# Fitting an antibody Fv to a four helix bundle protein

The target, a four helix bundle protein or one domain of it: MRNDKDNLIVKLTFEFALEIISFSEEIRKTNRFEMASQIFRSGTSIGANIREAQNAESKADFIHKFKISAKETDELLFWLELCQNSEFYPNPNEELFKKLQSINLIISKIISSSKKG

The starting antibody Fv: VH: EVQLVESGGGLVQPGGSLRLSCAASGFTFSDFAMNWVRQAPGKGLEWVGEIFDADVDYTTHYAESVKGRFTISRDDSKNSLYLQMNSLKTEDTAVYYCARLIFRVLFGDDEDDYRDPWGQGTTVTVSS VL: DIVMTQTPLSLSVTPGQPASISCKSSQSLLLVLNTNVINWVLQKPGQSPQRLIYEASNRDSGVPDRFSGSGSGTDFTLKISRVEAEDVGVYYCMQALLLTTFGQGTKLEIK

Co-folded model of the target and the binder:
């Protein structure tokens, strides 16, 4: 039996997803539905793919799921930076960026620590 | 056997620069993240920074105490890791080690009896 | 940053007696595949550090079986069942889950 609930990256990405949901709702209140949707999708997909990776049946499947989460992390960072640098959107708080940076680092460590041939 | 050999240490004045090198052999250097760790005289181990492999775009991270002053780079064709140290302070005086610092988080197979050695270290002294 | 706290910072042990070193992390080190991402490193006098235990409980090749690691989450222990003269040095726990951090070190000496 795997211990998903005590797994740091699973816990961290779940907590991050809740913060992303809150931020996306803040954007929706400004009627910027397209940006809110992009941030919601990319931000919640990070944790969803990591959760799927806990059930991976092969090394290749595991690495693939984490690489998907890495791509979603990069995409989300782009959207958040657009919000930070545009007058049309609320600014993301600093803690959101710090948590995303921590998640990105752990994902990078897992990808890099995987044995390559 | 896995080997890491540091070089380039020496005596330098505060505000000066040095470039350290680490020559790697006995493993596929390009597959691994690499790290610099230092140890000031009589003190414990302090992580300096890391550089990832190509799969994570050679991303670098640094300890806050060196951020903005030190730059880590690698040349996979030469199996070499580098540390460019600028604006050196007396607090940077230490033995500098390169290391892989492997964590085997994925499936844990194949090479279970790997040793994960450190280099012998190279000494940097920053003094007037 | 994840803070790694070792106790004790110094041990003086009679040869043949056991030794135990505690390491506590400020955050859980339990990661994917039920792996605790913590290593134990020994630095013998005048030598470079060397890894002894990886992923909390696995001995590196060539490490005597009198060394054992245990623990999960935030609380980890390194034990030496019968200390020998060549075991002297400084023992560090460390994690590289986030930015790499080391414990303060535990100096082991022979009485």
């Amino acid at each position: 039996m795997r211990n998903d609930k005590d797994n740091l990256i699973v816990k961290l990405t779940f907590e991050f997803a809740l913060e992303i949901i809150s931020f996306s709702e803040e954007i929706r209140k400004t009627n910027r539905f397209e940006m809110a949707s992009q941030i919601f999708r990319s931000g919640t997909s990070i944790g969803a793919n990591i959760r799927e990776a806990q059930n991976a049946e092969s090394k290749a499947d595991f690495i693939h799921k984490f690489k998907i989460s890495a791509k979603e992390t990069d995409e989300l960072l782009f959207w958040l930076e657009l919000c930070q640098n545009s007058e049309f959107y609320p600014n993301p708080n600093e803690e959101l960026f710090k948590k995303l940076q921590s998640i990105n680092l752990i994902i990078s460590k897992i990808i890099s620590s995987s044995k390559k041939g | 056997e896995v080997q890491l050999v540091e070089s380039g240490g020496g005596l330098v004045q505060p505000g000066g620069s040095l470039r350290l090198s680490c020559a790697a052999s006995g493993f596929t250097f390009s597959d691994f993240a690499m790290n610099w760790v230092r140890q000031a005289p009589g003190k414990g181990l302090e992580w300096v920074g890391e550089i990832f492999d190509a799969d994570v775009d050679y991303t670098t991270h640094y300890a806050e105490s060196v951020k903005g002053r030190f730059t880590i780079s690698r040349d996979d064709s030469k199996n070499s890791l580098y540390l460019q140290m600028n604006s050196l302070k007396t607090e940077d005086t230490a033995v500098y080690y390169c290391a892989r610092l492997i964590f085997r988080v994925l499936f844990g197979d194949d090479e279970d009896d790997y040793r994960d050695p450190w280099g012998q270290g190279t000494t940097v002294t920053v003094s007037s | 940053d994840i803070v790694m706290t070792q106790t004790p910072l110094s041990l003086s042990v009679t040869p043949g007696q056991p030794a135990s070193i505690s390491c506590k992390s400020s955050q859980s080190l339990l990661l994917v595949l039920n792996t605790n991402v913590i290593n134990w490193v020994l630095q013998k006098p005048g030598q470079s550090p060397q890894r002894l235990i990886y992923e909390a409980s696995n001995r590196d090749s060539g490490v005597p079986d009198r060394f054992s690691g245990s623990g999960s989450g935030t609380d980890f222990t390194l034990k030496i069942s019968r200390v020998e003269a060549e075991d002297v040095g400084v023992y560090y726990c460390m994690q590289a889950l986030l930015l790499t951090t080391f414990g303060q070190g535990t100096k082991l000496e022979i009485k």

The site is mostly helical. The heavy chain (HC) lies mainly along target Leu105 to Lys116, a stretch rich in serines and lysines. The light chain (LC) covers a hydrophobic patch that includes target Leu8, Ile9, Phe62, Ile106 and Ile110.

Binder residues carry HC or LC, unmarked residues are the target's, and numbering is sequential along each chain. Every structure and outcome here comes from prediction, and nothing has been measured. Each step modifies the running best, initially the starting design, and only a superior result is carried forward.

## CDR-H2 and CDR-L1

Step 1. HC Phe52 rests against Leu105, Ser108, Lys109 and Ser112, and HC Val56 against Ser108 and Ile111. What does HC F52L+V56I do?

Result: The variant is inferior by the score. HC Leu52 keeps only Ser108 and Lys109, HC Ile56 keeps only Ile111, and HC Asp53 loses its hydrogen bond to Ser112. Leucine probably covers less of the helix than a flat ring can.

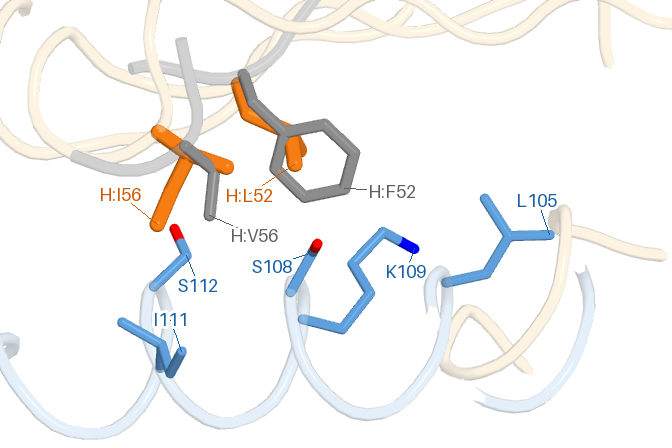
HC F52L+V56I beside target Leu105, Ser108, Lys109 and Ile111, with old side chains gray, new ones orange and target residues blue. Throughout, dashed lines are the polar contacts of just the one model drawn; the description keeps to bonds found in a majority of the models.

Step 2. Suppose we combine HC D31M+F52H with LC V32M+L99F. HC Asp31 grazes the target's C-terminal end, LC Val32 touches Phe62, Phe66 and Ile110, and LC Leu99 shares Leu105 with HC Phe52. How does this fare?

Result: By the score, it is inferior. HC His52 hydrogen-bonds to Ser112 but leaves Leu105, and LC Met32 trades Ile110 for Gln54. Hydrogen bonds from HC Asp53 and LC Leu98 disappear, which may outweigh the gains.

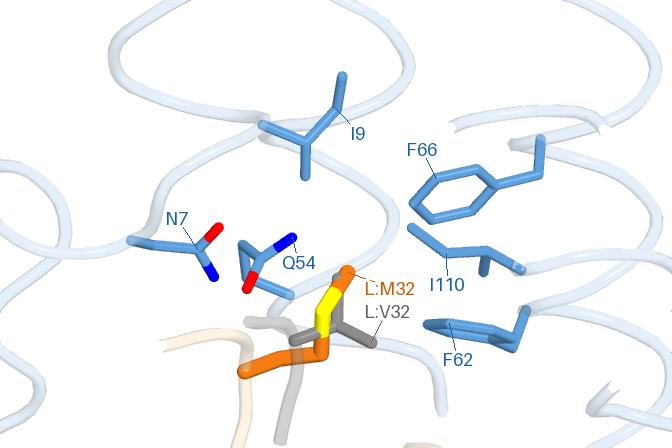
LC V32M among target Gln54, Phe62, Phe66 and Ile110.

Step 3. HC Asp53 hydrogen-bonds to Ser112, HC Arg104 has no stable partner, HC Leu106 brushes Lys59, and LC Val32 sits on the hydrophobic patch. What follows from HC D53E+R104M+L106F with LC V32P?

Result: This design is superior by the score and becomes the running best. The pose shifts. HC Glu53 keeps the hydrogen bond and also packs against Ser112, HC Met104 meets Phe62 and makes a backbone hydrogen bond to Ser113, and HC Phe106 reaches Lys59 and Ser114. LC Pro32 settles against Ile9, Gln54 and Phe62. Removing an arginine near a lysine-rich helix plausibly helps, though no substitution can be credited alone.

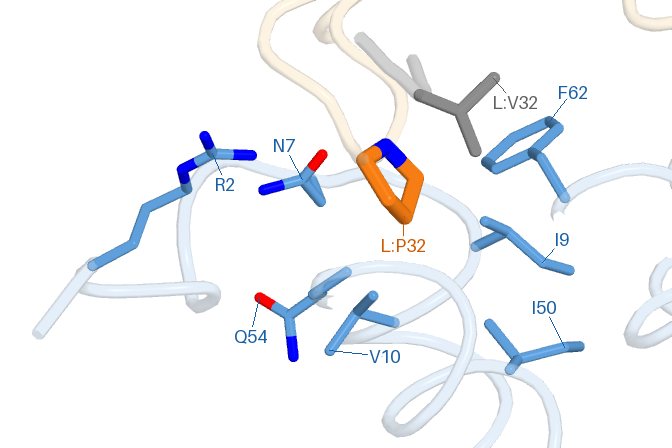
LC V32P with target Asn7, Ile9, Gln54 and Phe62.

Step 4. LC Leu31 touches Ile9 and Ile110 and makes a backbone hydrogen bond to Asn7, while HC Asp109 just reaches Lys116. Where does HC D109N with LC L31N land?

Result: The two designs are about level, so the running best stays. LC Asn31 keeps the backbone bond but sheds the packing, and HC Asn109 holds no contact. Gains elsewhere, including a salt bridge from HC Asp55 to Lys67, may compensate.

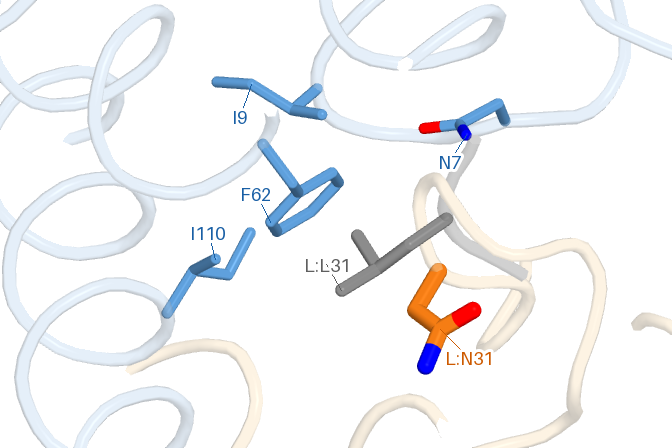
LC L31N near target Asn7, Ile9 and Ile110.

## Around target Lys109 and Ser112

Step 5. HC Glu50 forms a salt bridge with Lys109, which LC Thr100 only skims. What happens with HC E50Y and LC T100Q?

Result: The pair proves inferior by the score. HC Tyr50 lies against Leu105 and Lys109, while LC Gln100 finds no partner. The likely cost is that the lysine is enclosed without its countercharge.

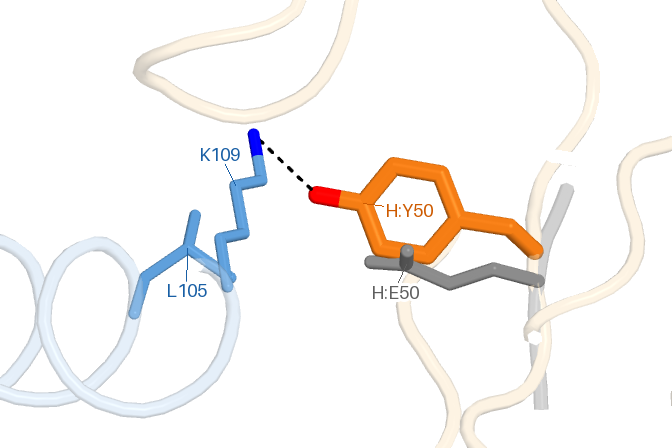
HC E50Y facing target Leu105 and Lys109.

Step 6. HC Ala33 makes a backbone hydrogen bond to Ser112, and LC Asn34 has no lasting contact. What would you expect of HC A33I with LC N34G?

Result: Superior by the score, this becomes the running best. HC Ile33 packs against Lys109 and Ser112, and HC Phe106 gains Ser113, although HC Met104 loses its hydrogen bond there. The larger side chain may fill spare room. LC Gly34 stays off the target but could contribute by relaxing its loop.

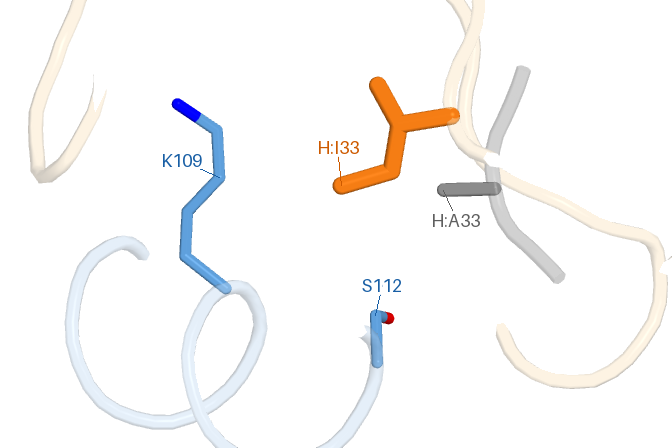
HC A33I beside target Lys109 and Ser112.

Step 7. HC Val56 now only brushes Ser108, Ser112 and Lys115, and LC Ala96 hydrogen-bonds to Lys109 through its backbone. How does HC V56L with LC A96G compare?

Result: It is superior by the score, and both substitutions are carried forward. HC Leu56 packs against Ser108 and Ser112, LC Gly96 keeps the backbone bond, and HC Met104 gains Lys109 and Ile110 as HC Ile33 and HC Phe103 leave Lys109. Leucine's longer reach probably closes a gap, though the glycine may also matter.

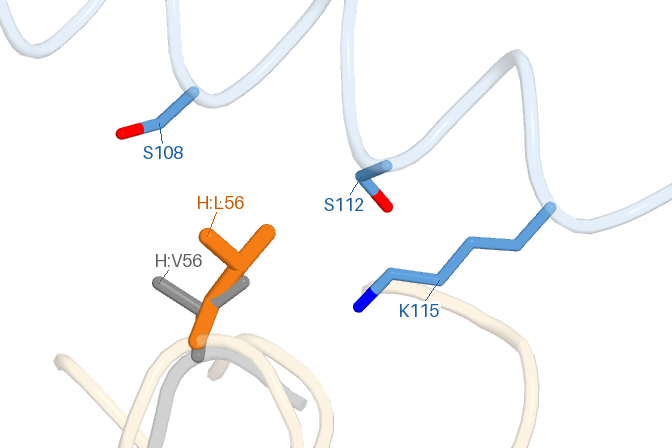
HC V56L with target Ser108, Ser112 and Lys115.

## The hydrophobic patch and its borders

Step 8. LC Leu98 covers Ser102, Leu105 and Ile106, next to the stretch under HC Phe52. LC Leu30 touches Asp6, and HC Ile102 grazes Lys116. What comes of HC F52W+I102Y with LC L30N+L98M?

Result: The combination is far inferior by the score. LC Met98 retains Ile106 and its backbone bond to Lys109 but gives up Ser102 and Leu105. HC Trp52 loses Ser112, and HC Glu53 and HC Leu56 also lose packing. New contacts, such as HC Tyr102 on Ser113, apparently cannot offset a looser fit along the helix.

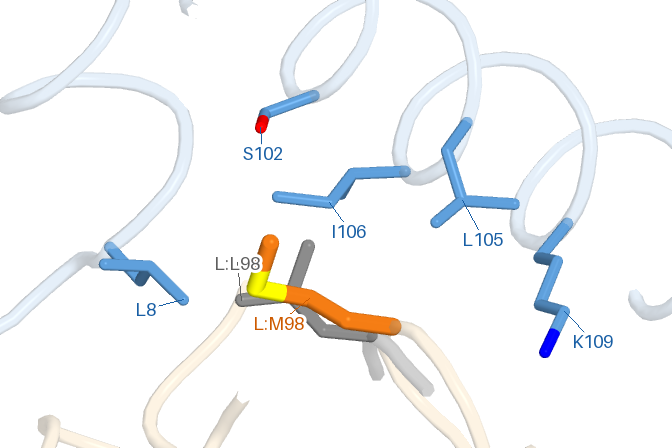
LC L98M by target Ser102, Leu105, Ile106 and Lys109.

Step 9. LC Pro32 nestles among Asn7, Ile9, Gln54 and Phe62, and HC Val105 lightly meets Lys59. What about HC V105K with LC P32W?

Result: This one comes out inferior by the score. LC Trp32 adds Val10, Ile50, Ala53 and Phe66, but HC Phe106 loses Phe62 and Ile63, and HC Lys105 has no partner. The big ring may displace CDR-H3, or the added positive charge may be unwelcome. A residue can touch more of the target without improving the design.

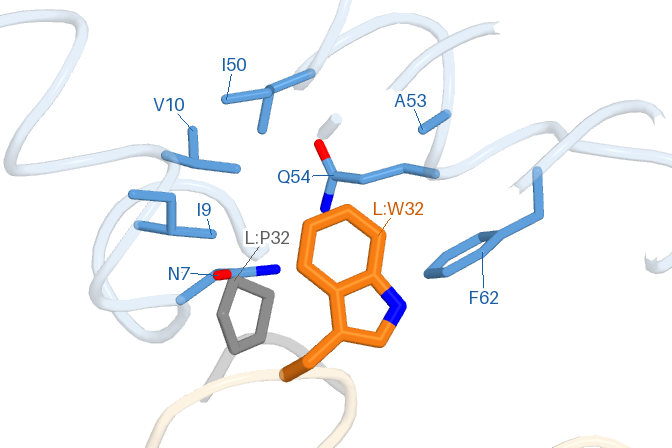
LC P32W, with the old binder laid onto the new pose, among target Ile9, Val10, Ile50, Ala53 and Phe62.

## Along the target's C-terminal helix

Step 10. HC Glu53 hydrogen-bonds to Ser112 and pairs with Lys115. HC Tyr114 lies against Lys116 and bonds to its backbone. How does HC E53L+Y114D turn out?

Result: By the score it is far inferior. HC Leu53 keeps only packing on Ser112. HC Asp114 forms a salt bridge with Lys115, but HC Asp55 loses its own, and that lysine ends up near the like charge of HC Arg100. Relocating the acid seems to disrupt a polar network.

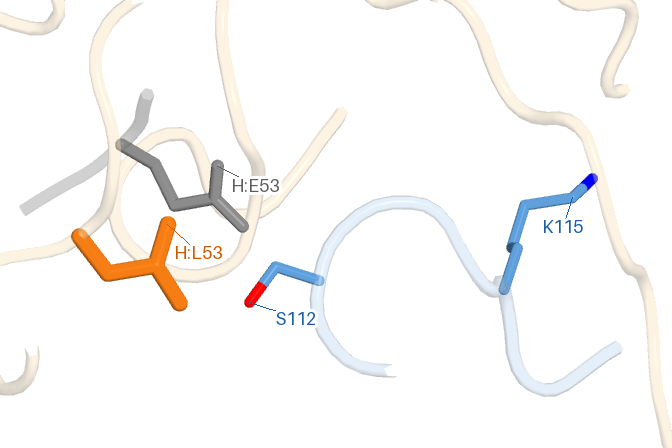
HC E53L next to target Ser112 and Lys115.

Step 11. HC Ile33 and HC Phe52 share Ser112, HC Ile102 skims Lys116, and HC Phe107 covers Ser114 and Gly117. What is the effect of HC I33S+F52W+I102D+F107N?

Result: The design is inferior by the score, by a wide margin. HC Trp52 keeps the old ring's partners and adds a hydrogen bond to Ser112, yet HC Glu53 and HC Leu56 lose packing. HC Ser33 and HC Asp102 scarcely reach the target, and HC Asn107 lets go. Lost nonpolar cover is a plausible cause.

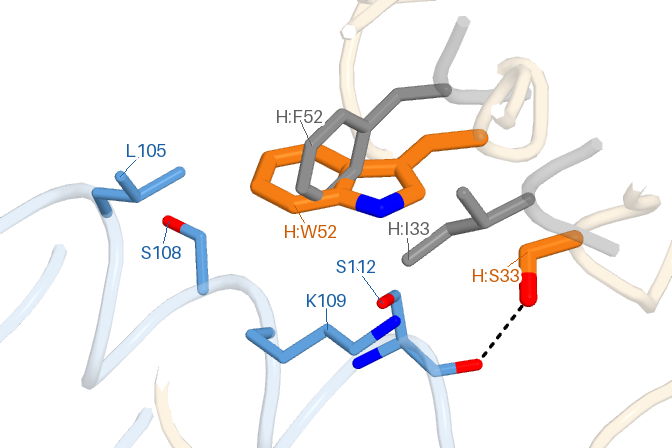
HC I33S+F52W with target Leu105, Ser108, Lys109 and Ser112.

Step 12. HC Glu50 still pairs with Lys109, and LC Leu99 rests on Leu105. What if HC E50Y comes with LC L99H?

Result: It is inferior to the running best by the score. HC Tyr50 again replaces the salt bridge with packing, and HC His61 gains Leu105 while LC His99 hardly touches it. Both tyrosine variants suggest that Lys109 prefers an acid, though neither isolates the substitution.

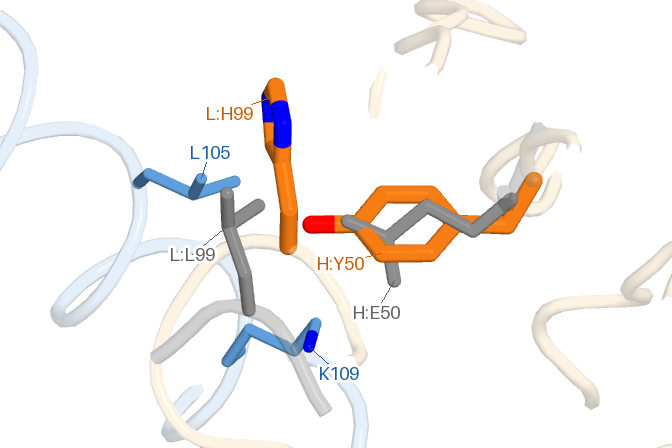
HC E50Y and LC L99H around target Leu105 and Lys109.

Step 13. HC Asp55 forms a salt bridge with Lys115, just beyond the span of HC Phe52 from Leu105 to Ser112. Where does HC F52W+D55T stand?

Result: It stands far inferior by the score. HC Thr55 only grazes Lys115, HC Trp52 leaves Ser112, and HC Glu53 loses packing on both. That last loss recurs in every HC Trp52 variant, suggesting that the larger ring disturbs its neighbour.

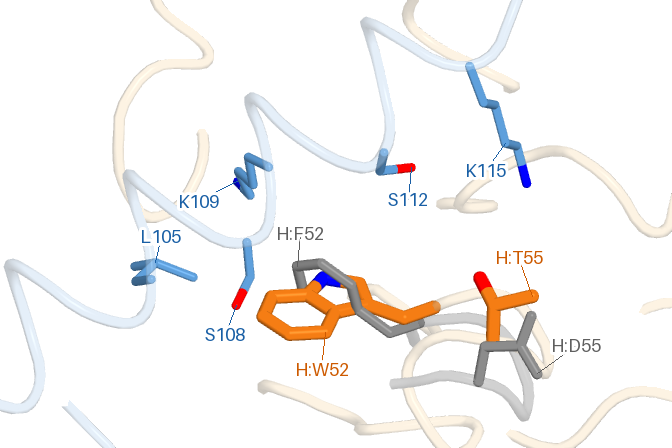
HC F52W+D55T along target Leu105, Lys109, Ser112 and Lys115.

Step 14. HC Phe32 leans on Lys116, while HC Gly108 has no regular contact. What does HC F32L+G108A bring?

Result: The score is essentially unchanged, and neither substitution is kept. HC Leu32 touches Gly117 instead, HC Ala108 stays clear, and LC Gly96 loses its bond to Lys109. The contacts do not clearly explain the tie.

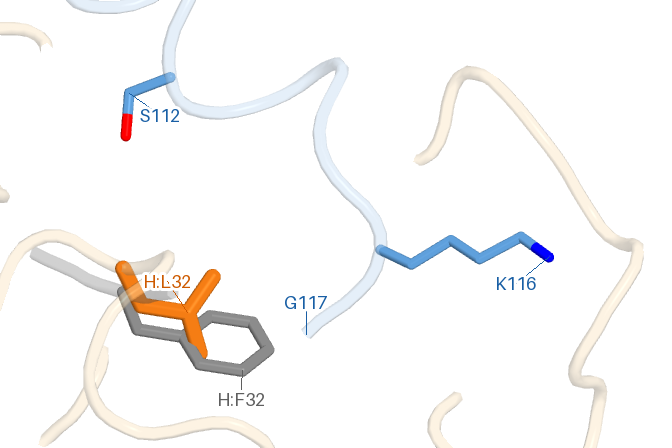
HC F32L near target Ser112, Lys116 and Gly117.

Step 15. LC Ser28 hydrogen-bonds to the backbone of Asp6, and HC Phe52 lies across Leu105, Ser108, Lys109 and Ser112. How does HC F52G with LC S28N do?

Result: The variant is far inferior by the score. HC Gly52 makes no stable contact, HC Glu53 and HC Leu56 lose packing on Ser112, and LC Asn28 merely brushes Asp6 and Leu8. The phenyl ring probably both covers the helix and braces its own loop.

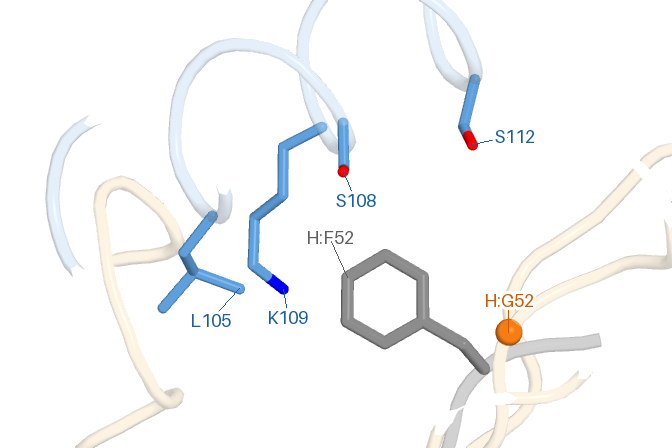
HC F52G opposite target Leu105, Ser108, Lys109 and Ser112.

## The whole interface

The overall best is the design from step 7, carrying HC A33I+D53E+V56L+R104M+L106F and LC V32P+N34G+A96G. It is far superior to the start by the score, and its interface is predicted with confidence.

Its sequence: VH: EVQLVESGGGLVQPGGSLRLSCAASGFTFSDFIMNWVRQAPGKGLEWVGEIFEADLDYTTHYAESVKGRFTISRDDSKNSLYLQMNSLKTEDTAVYYCARLIFMVFFGDDEDDYRDPWGQGTTVTVSS VL: DIVMTQTPLSLSVTPGQPASISCKSSQSLLLPLGTNVINWVLQKPGQSPQRLIYEASNRDSGVPDRFSGSGSGTDFTLKISRVEAEDVGVYYCMQGLLLTTFGQGTKLEIK

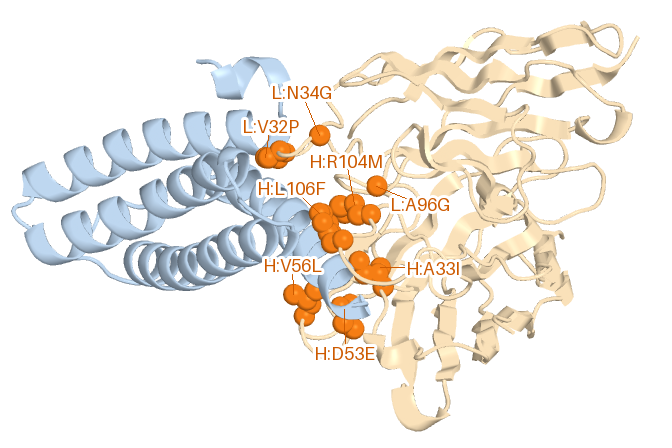
The final complex, with the target pale blue, the binder pale orange and side chains that differ from the start as orange spheres.

So what does this target want? Because substitutions come in groups, each preference is an inference. The predictions favor acids facing the lysines: HC Glu50 for Lys109, and HC Glu53 and HC Asp55 for Lys115. They favor phenylalanine at HC 52, since every variant with leucine, histidine, tryptophan or glycine there is inferior and loses a contact between HC 53 and Ser112.

Around that core, they favor fitted nonpolar side chains: HC Ile33 and HC Leu56 at Ser112, HC Met104 and HC Phe106 over Ile110 and Ser113, compact LC Pro32 by Phe62, and LC Leu97 to Leu99 across Leu8, Leu105 and Ile106. HC 32 and LC 31 appear more tolerant. The predictions argue against trading salt bridges for packing, making the nonpolar contacts along the C-terminal helix polar, and adding bulk that costs neighbouring residues their hold.